# Fitting a helical minibinder to a DUF982 protein

The target was a DUF982 domain-containing protein: MENGPDKGFQQPVVISLDQGGEPIAVRNTRQATDLLLTQWPARRGPRHRDAVDACLKVLDGHRSTVDARNAFIEAAEEAGILVGESAH

Its site was largely helical, with Leu37, Val52, Leu56 and Leu59 lying among charged residues, including Arg30, Asp53, Asp60 and, on a loop, Arg44.

The starting binder had 77 residues: SESEEDREERDRWALELMIRLRYFAKKAENLTEEEIEEVERTFKRLVKRLSKSGDPELKKLAKEHEKRFIEIIKKKR

The two are predicted to dock like this:
Amino acid sequence: MENGPDKGFQQPVVISLDQGGEPIAVRNTRQATDLLLTQWPARRGPRHRDAVDACLKVLDGHRSTVDARNAFIEAAEEAGILVGESAH
Amino acid sequence: SESEEDREERDRWALELMIRLRYFAKKAENLTEEEIEEVERTFKRLVKRLSKSGDPELKKLAKEHEKRFIEIIKKKR
């Protein structure tokens, strides 16, 4: 059973980084980490910090990609950029 | 449940993220201090992970990338 860093999310998370911008399908923890660290909008709160931590813990082997995906969704909701994978 | 192969993949991911962060820092314009601090904090965590590698070449690479990253960040502040 493969559980390496390139193991994809069970389903993509779709976000839009700016108003009217092209949607981005986020497919794995590596991509999510890059977005959180290098492209995230200014609305950063506790969910953003939790998501960064969760993604880095996947790198360390201490959390699953499912955990990282869930944390990423909450960060995207906090920032107001979640498009796909309904919050409710 | 971590195999030697899994550890090698995670070490490779850590190195790749360090490289991506260095490129981001080099090319980014108008970074806020908060963004710089978060990238620095993450970069240092990755360096710390690779410094504990049983592979002396990874330890050496982590140190080299850290040195280059610090120089880039000085230019962004």

Each step edited the incumbent, the best design so far. The structures and binding effects described here, however plausible, were computed and never measured.

## Polar contacts on helices 1 and 2

The first step edited binder helix 2, putting aspartate in place of Glu38, which had no lasting contact, and glutamine in place of Arg49, which formed a salt bridge with target Asp60. Judged against the incumbent, the pair conferred greatly diminished predicted binding. No reliable pose emerged, possibly because neutral glutamine could not sustain the bridge.

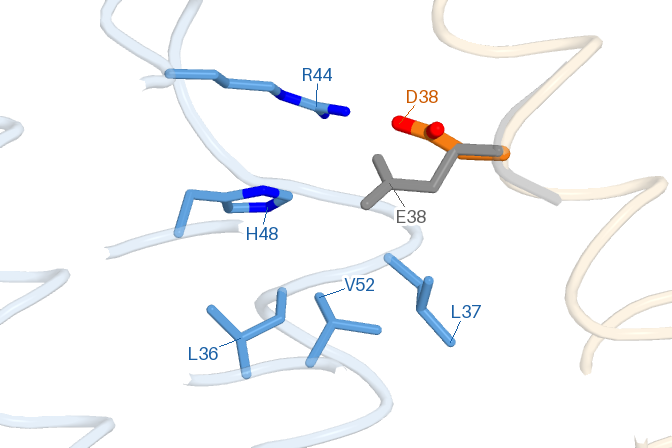
Aspartate in place of binder Glu38, overlaid on the earlier pose near target Leu37 and Val52, with the old side chain gray, the new orange and target residues blue. Dashes in these pictures mark polar contacts in a single prediction; only those that persist from model to model count as bonds in the text.

The next step put leucine in place of binder Arg10, phenylalanine for Leu21, asparagine for Arg45 and arginine for Leu46. Arg10 had hydrogen-bonded to the backbone of target Leu59, which Leu46 grazed. Leu21 had rested on target Leu37, and Arg45 had bridged target Asp53 and Asp60. The variant was expected to fall far short of the incumbent. Its placement was uncertain, and no single edit could be blamed.

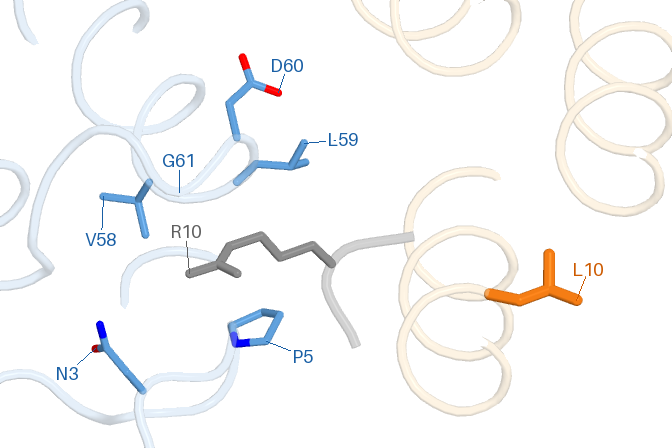
Leucine in place of binder Arg10, overlaid on the earlier pose near target Leu59.

Then came leucine in place of binder Glu9, which lay against target Pro5, and lysine for Glu35, which paired with target Arg44, along with isoleucine for Arg10 and leucine for Arg45. The modelled association seemed to deteriorate sharply, leaving no dependable pose. Lysine facing an arginine may have turned attraction into repulsion, though the other edits could also have mattered.

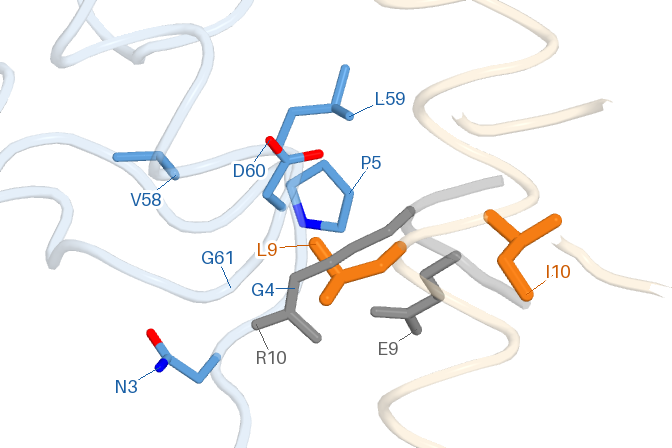
Isoleucine and leucine in place of binder Arg10 and Glu9, overlaid on the earlier pose near target Pro5 and Leu59.

## The target's helical face

Another step put leucine in place of Ala14, which grazed target Leu59 from binder helix 1, and tryptophan in place of the unengaged Glu38. In the prediction, this seemed to help greatly, and both edits were carried forward. Leu14 settled against target Leu59, while Trp38 lay against target Arg49 and Val52 and hydrogen-bonded to Asp53. Binder Arg45 lost its contact with target Leu56. The larger side chains probably covered more nonpolar surface, with tryptophan's ring also supplying a hydrogen-bond donor, but their contributions could not be separated.

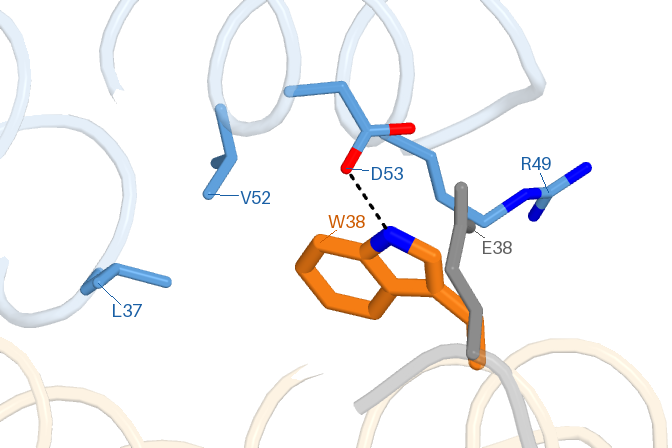
Tryptophan in place of binder Glu38 near target Arg49, Val52 and Asp53, with the old binder overlaid on the new pose.

Glutamine next went in place of binder Glu16 and aspartate in place of Glu34, which had formed salt bridges with target Arg30 and Arg49, respectively. The complex was predicted to form about as readily, so the incumbent stayed. Gln16 kept no lasting contact and the new aspartate only brushed target Arg49, suggesting that these bridges added little, as is common where water competes for charges.

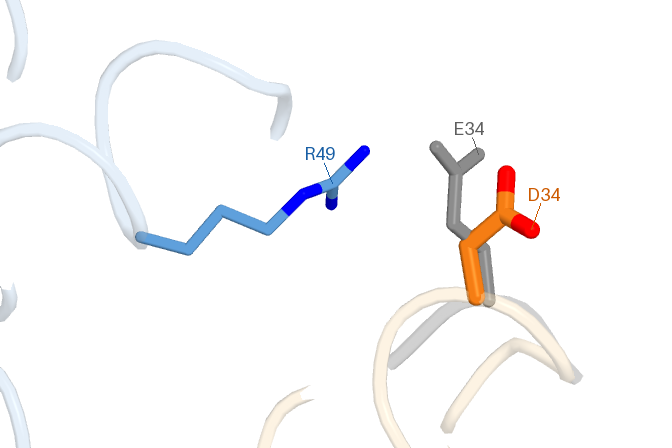
Aspartate in place of binder Glu34, beside target Arg49.

The following step combined the same aspartate edit with valine in place of Leu17, asparagine for Arg20 and glycine for Tyr23 on binder helix 1. Leu17 had touched target Leu56, and Tyr23 target Thr38. Arg20 had bridged target Asp34 while lying across Leu37 and Thr38. Judged against the incumbent, the set conferred improved predicted binding, and all four edits were kept.

Val17 now met target Thr33 as well as Leu56, and Asn20 retained target Leu37 and Thr38. Gly23 made no lasting contact, the aspartate again only brushed target Arg49, and binder Phe24 and Leu46 left target Leu37 and Leu56, respectively. Smaller side chains may have seated the helix better, but the contacts alone did not explain the gain.

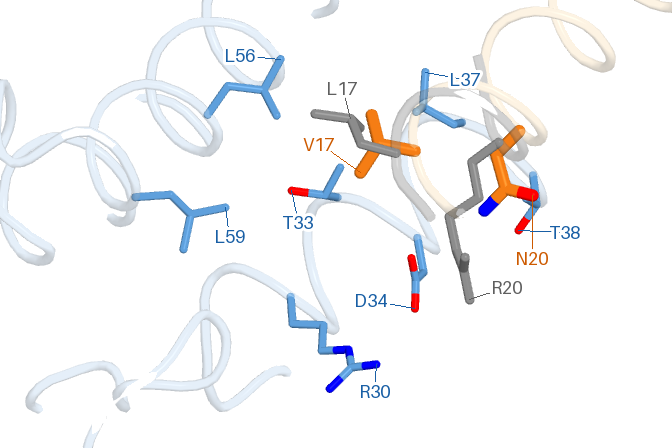
Asparagine and valine in place of binder Arg20 and Leu17, near target Thr33, Leu37, Thr38 and Leu56.

Serine was then tried in place of binder Thr42, which skimmed target Asp53 and Leu56, with lysine for Ile70, a helix 3 residue without a target partner. The variant was expected to fall short of the incumbent. Ser42 skimmed only target Asp53, and Lys70 remained unengaged. So small a contact change explained little; lysine might instead have disturbed the binder's own packing.

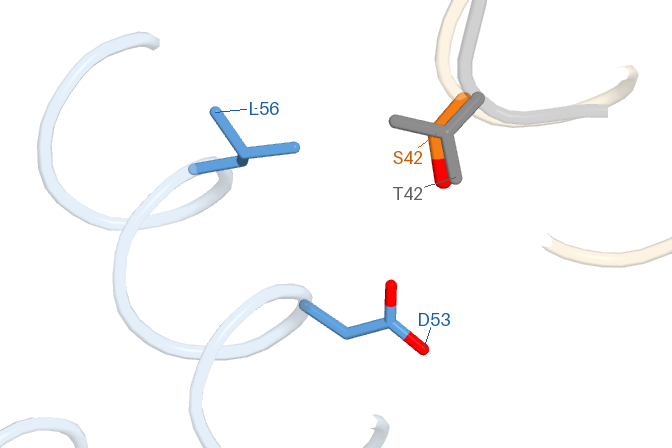
Serine in place of binder Thr42, near target Asp53 and Leu56.

## Along helix 1 to the target's Arg44 loop

Aspartate went in place of binder Glu9, by now paired with target Arg30, and proline in place of Phe24, which leaned on target Arg44 and His48. This seemed to hurt predicted binding badly. Asp9 kept the bridge, but Pro24 disengaged and the binder shifted. Its Trp13, Val17 and Asn20 lost contacts with the target's leucines, while its Glu2 and Arg10 approached target Asp6. Proline plausibly distorted the helix besides removing an aromatic surface.

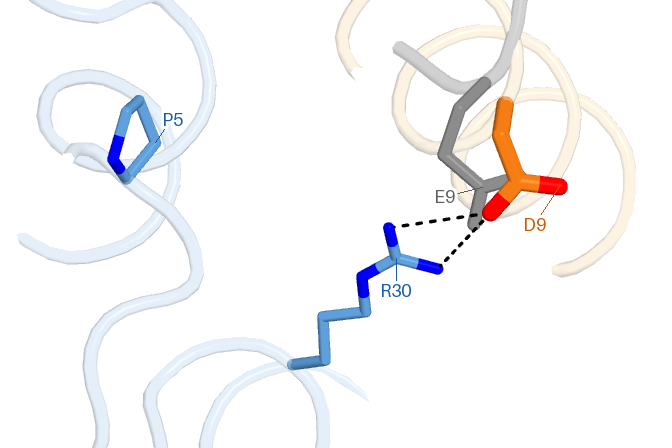
Aspartate in place of binder Glu9, near target Pro5 and Arg30.

The next step put glutamate in place of binder Asp6 and arginine in place of Lys60, neither of which had a regular target partner. The complex was predicted to form about as readily, and the incumbent stayed. Glu6 merely grazed target Pro5 and Arg60 remained unengaged, consistent with charge-preserving edits outside the main interface.

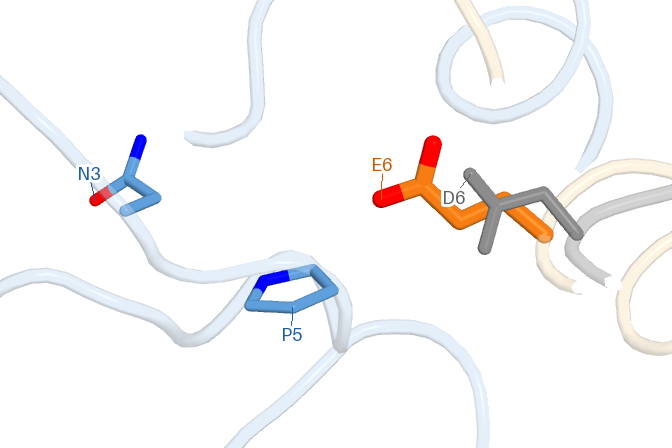
Glutamate in place of binder Asp6, near target Asn3 and Pro5.

Aspartate then replaced binder Glu16, which sat near the like-charged target Asp34. With it came isoleucine for Leu21, tyrosine for Phe24 and glutamine for Glu35, residues that between them contacted target Leu37, Arg44 and His48. The modelled association seemed to deteriorate severely, with no trustworthy pose. Though conservative on paper, these edits may have cost both shape fit and the charge pairing with target Arg44.

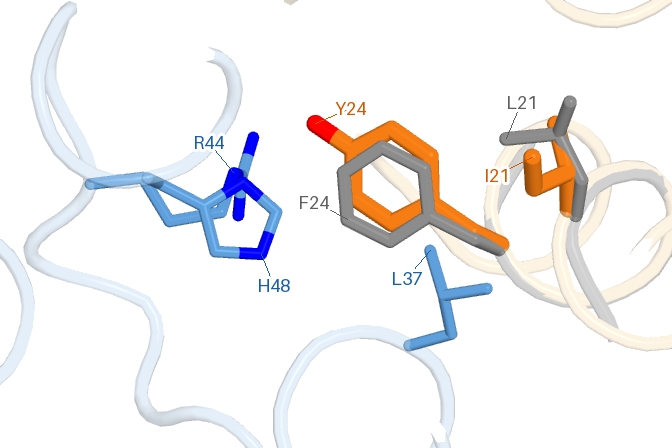
Tyrosine and isoleucine in place of binder Phe24 and Leu21, overlaid on the earlier pose near target Leu37, Arg44 and His48.

## The binder's loop and its flanking helices

Glutamine in place of binder Glu35 was also paired with valine for Asn30, a loop residue that brushed target Arg44. Judged against the incumbent, these edits conferred much weaker predicted binding. The binder could not be placed reliably. Neutralizing Glu35 was again a plausible cause, although valine could also have strained the loop.

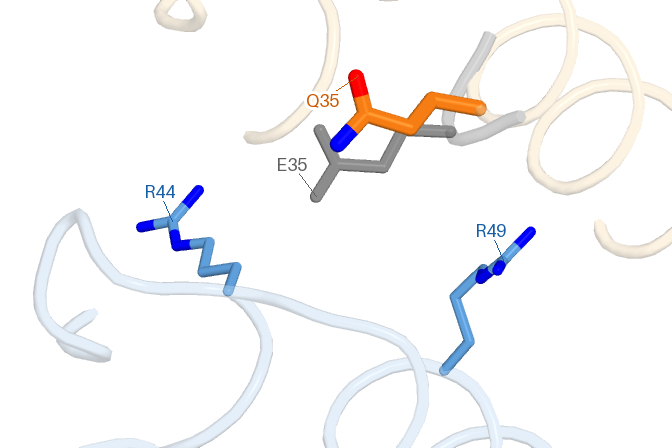
Glutamine in place of binder Glu35, near target Arg44 and Arg49.

Next came glutamine in place of binder Leu31, another loop residue grazing target Arg44, and phenylalanine for binder Arg49, the partner of target Asp60. The variant was expected to fall far below the incumbent. No convincing pose remained, perhaps because phenylalanine offered aspartate no opposite charge, or because Leu31 had supported the fold.

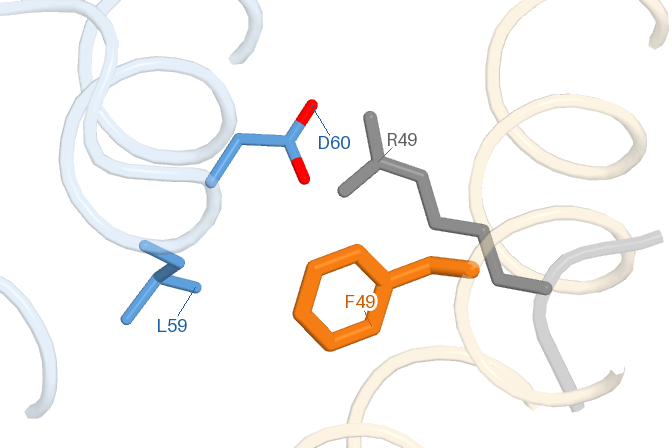
Phenylalanine in place of binder Arg49, near target Leu59 and Asp60.

Another step put glutamine in place of binder Glu9, leucine for Asn20, methionine for Phe24 and histidine for Arg49. Their target partners had included Arg30, Leu37, His48 and Asp60, respectively. The computed association seemed to deteriorate greatly. Leu20 preserved its position's contacts and Met24 touched target Leu37 and Arg44, but Gln9 and His49 scarcely reached their partners. Binder Glu29 and Glu35 lost their bonds to target Arg44, and binder Arg45 neared the like-charged target Lys57. Nonpolar contact apparently could not offset these polar losses.

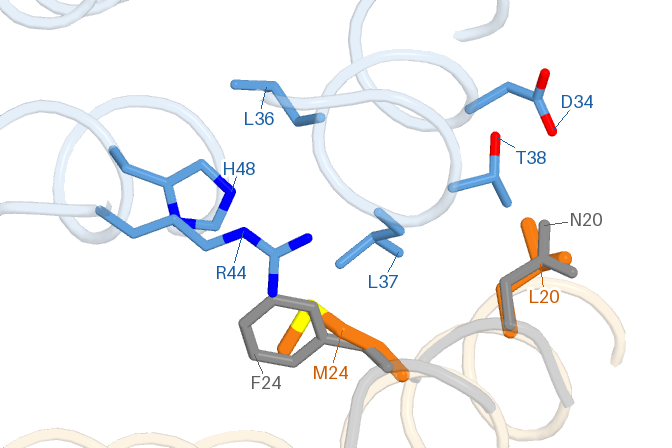
Methionine and leucine in place of binder Phe24 and Asn20, near target Leu37, Thr38, Arg44 and His48.

Asparagine then went in place of binder Glu5, which lacked a target partner, and glycine in place of loop residue Ala28, which skimmed target Arg44. This seemed to do essentially nothing to predicted binding, and neither edit was kept. Neither new residue engaged the target, suggesting that the light alanine contact was dispensable.

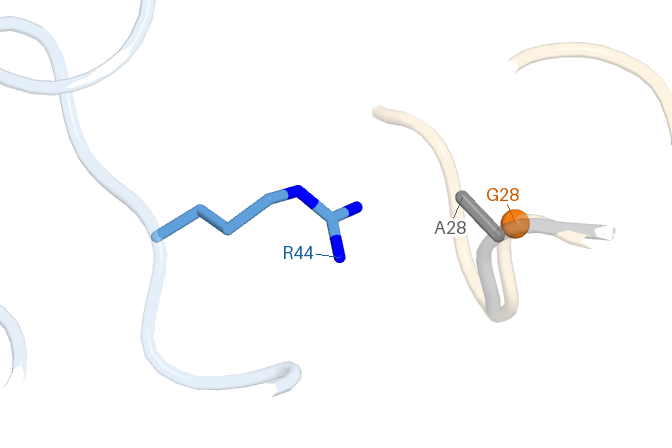
Glycine in place of binder Ala28, beside target Arg44.

A further step put isoleucine in place of both binder Val17 and Ala28, proline for Asn20 and alanine for Phe24. The old residues' target contacts had included Thr33, Leu56, Leu37 and Arg44. The complex was predicted to form far less readily, and its geometry was unresolved. Proline within helix 1 and loss of the aromatic ring were both reasonable suspects.

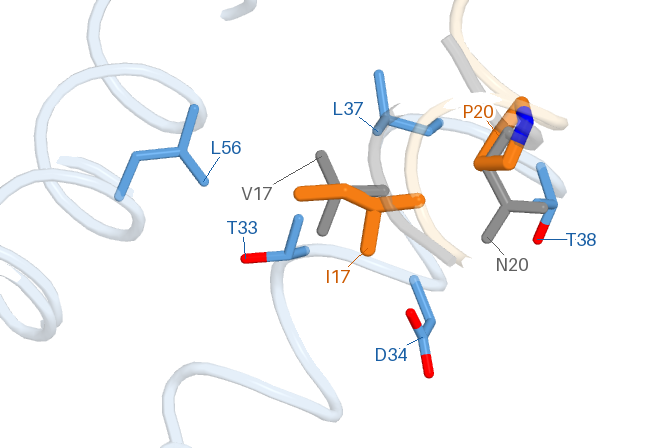
Proline and isoleucine in place of binder Asn20 and Val17, overlaid on the earlier pose near target Thr33, Leu37 and Leu56.

Tyrosine was tried in place of both binder Glu35, the partner of target Arg44, and Trp38, which engaged target Arg49, Val52 and Asp53. Judged against the incumbent, the pair conferred greatly diminished predicted binding. No reliable pose was found. Tyrosine lacked glutamate's charge and probably could not reproduce tryptophan's breadth and hydrogen-bond geometry.

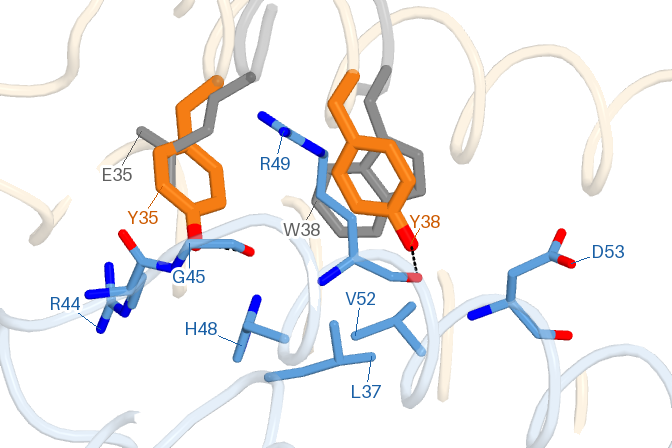
Tyrosines in place of binder Trp38 and Glu35, overlaid on the earlier pose near target Arg44, Arg49, Val52 and Asp53.

## The whole interface

The best design carried Leu14, Val17, Asn20, Gly23, Asp34 and Trp38, and was predicted to bind far better than the start: SESEEDREERDRWLLEVMINLRGFAKKAENLTEDEIEWVERTFKRLVKRLSKSGDPELKKLAKEHEKRFIEIIKKKR

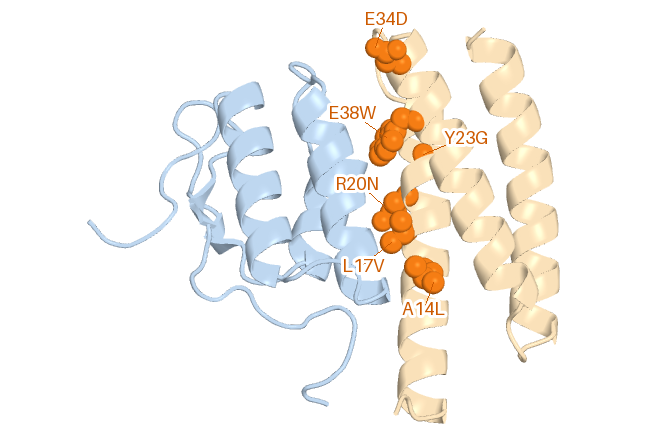
The whole final complex, with the target pale blue, the binder pale orange and side chains differing from the start as orange spheres.

The predictions favored a binder whose helix 1 covered the target's leucines with nonpolar Trp13, Leu14, Val17 and Leu21 and a compact Asn20, while Phe24 lay against target Arg44 and His48. On helix 2, they favored a broad, hydrogen-bonding tryptophan at 38, an acid at 35 facing target Arg44, and arginine at 49 facing target Asp60. Binder Glu9 added a bridge to target Arg30, and the backbone of Glu29 a hydrogen bond to target Arg44.

Because edits always came in groups, these preferences remained inferences. The predictions tolerated losing the salt bridges from binder positions 16 and 34, but favored avoiding proline within helix 1 and keeping Phe24, Glu35 and Arg49, since every variant that replaced one of those binder residues fared far worse.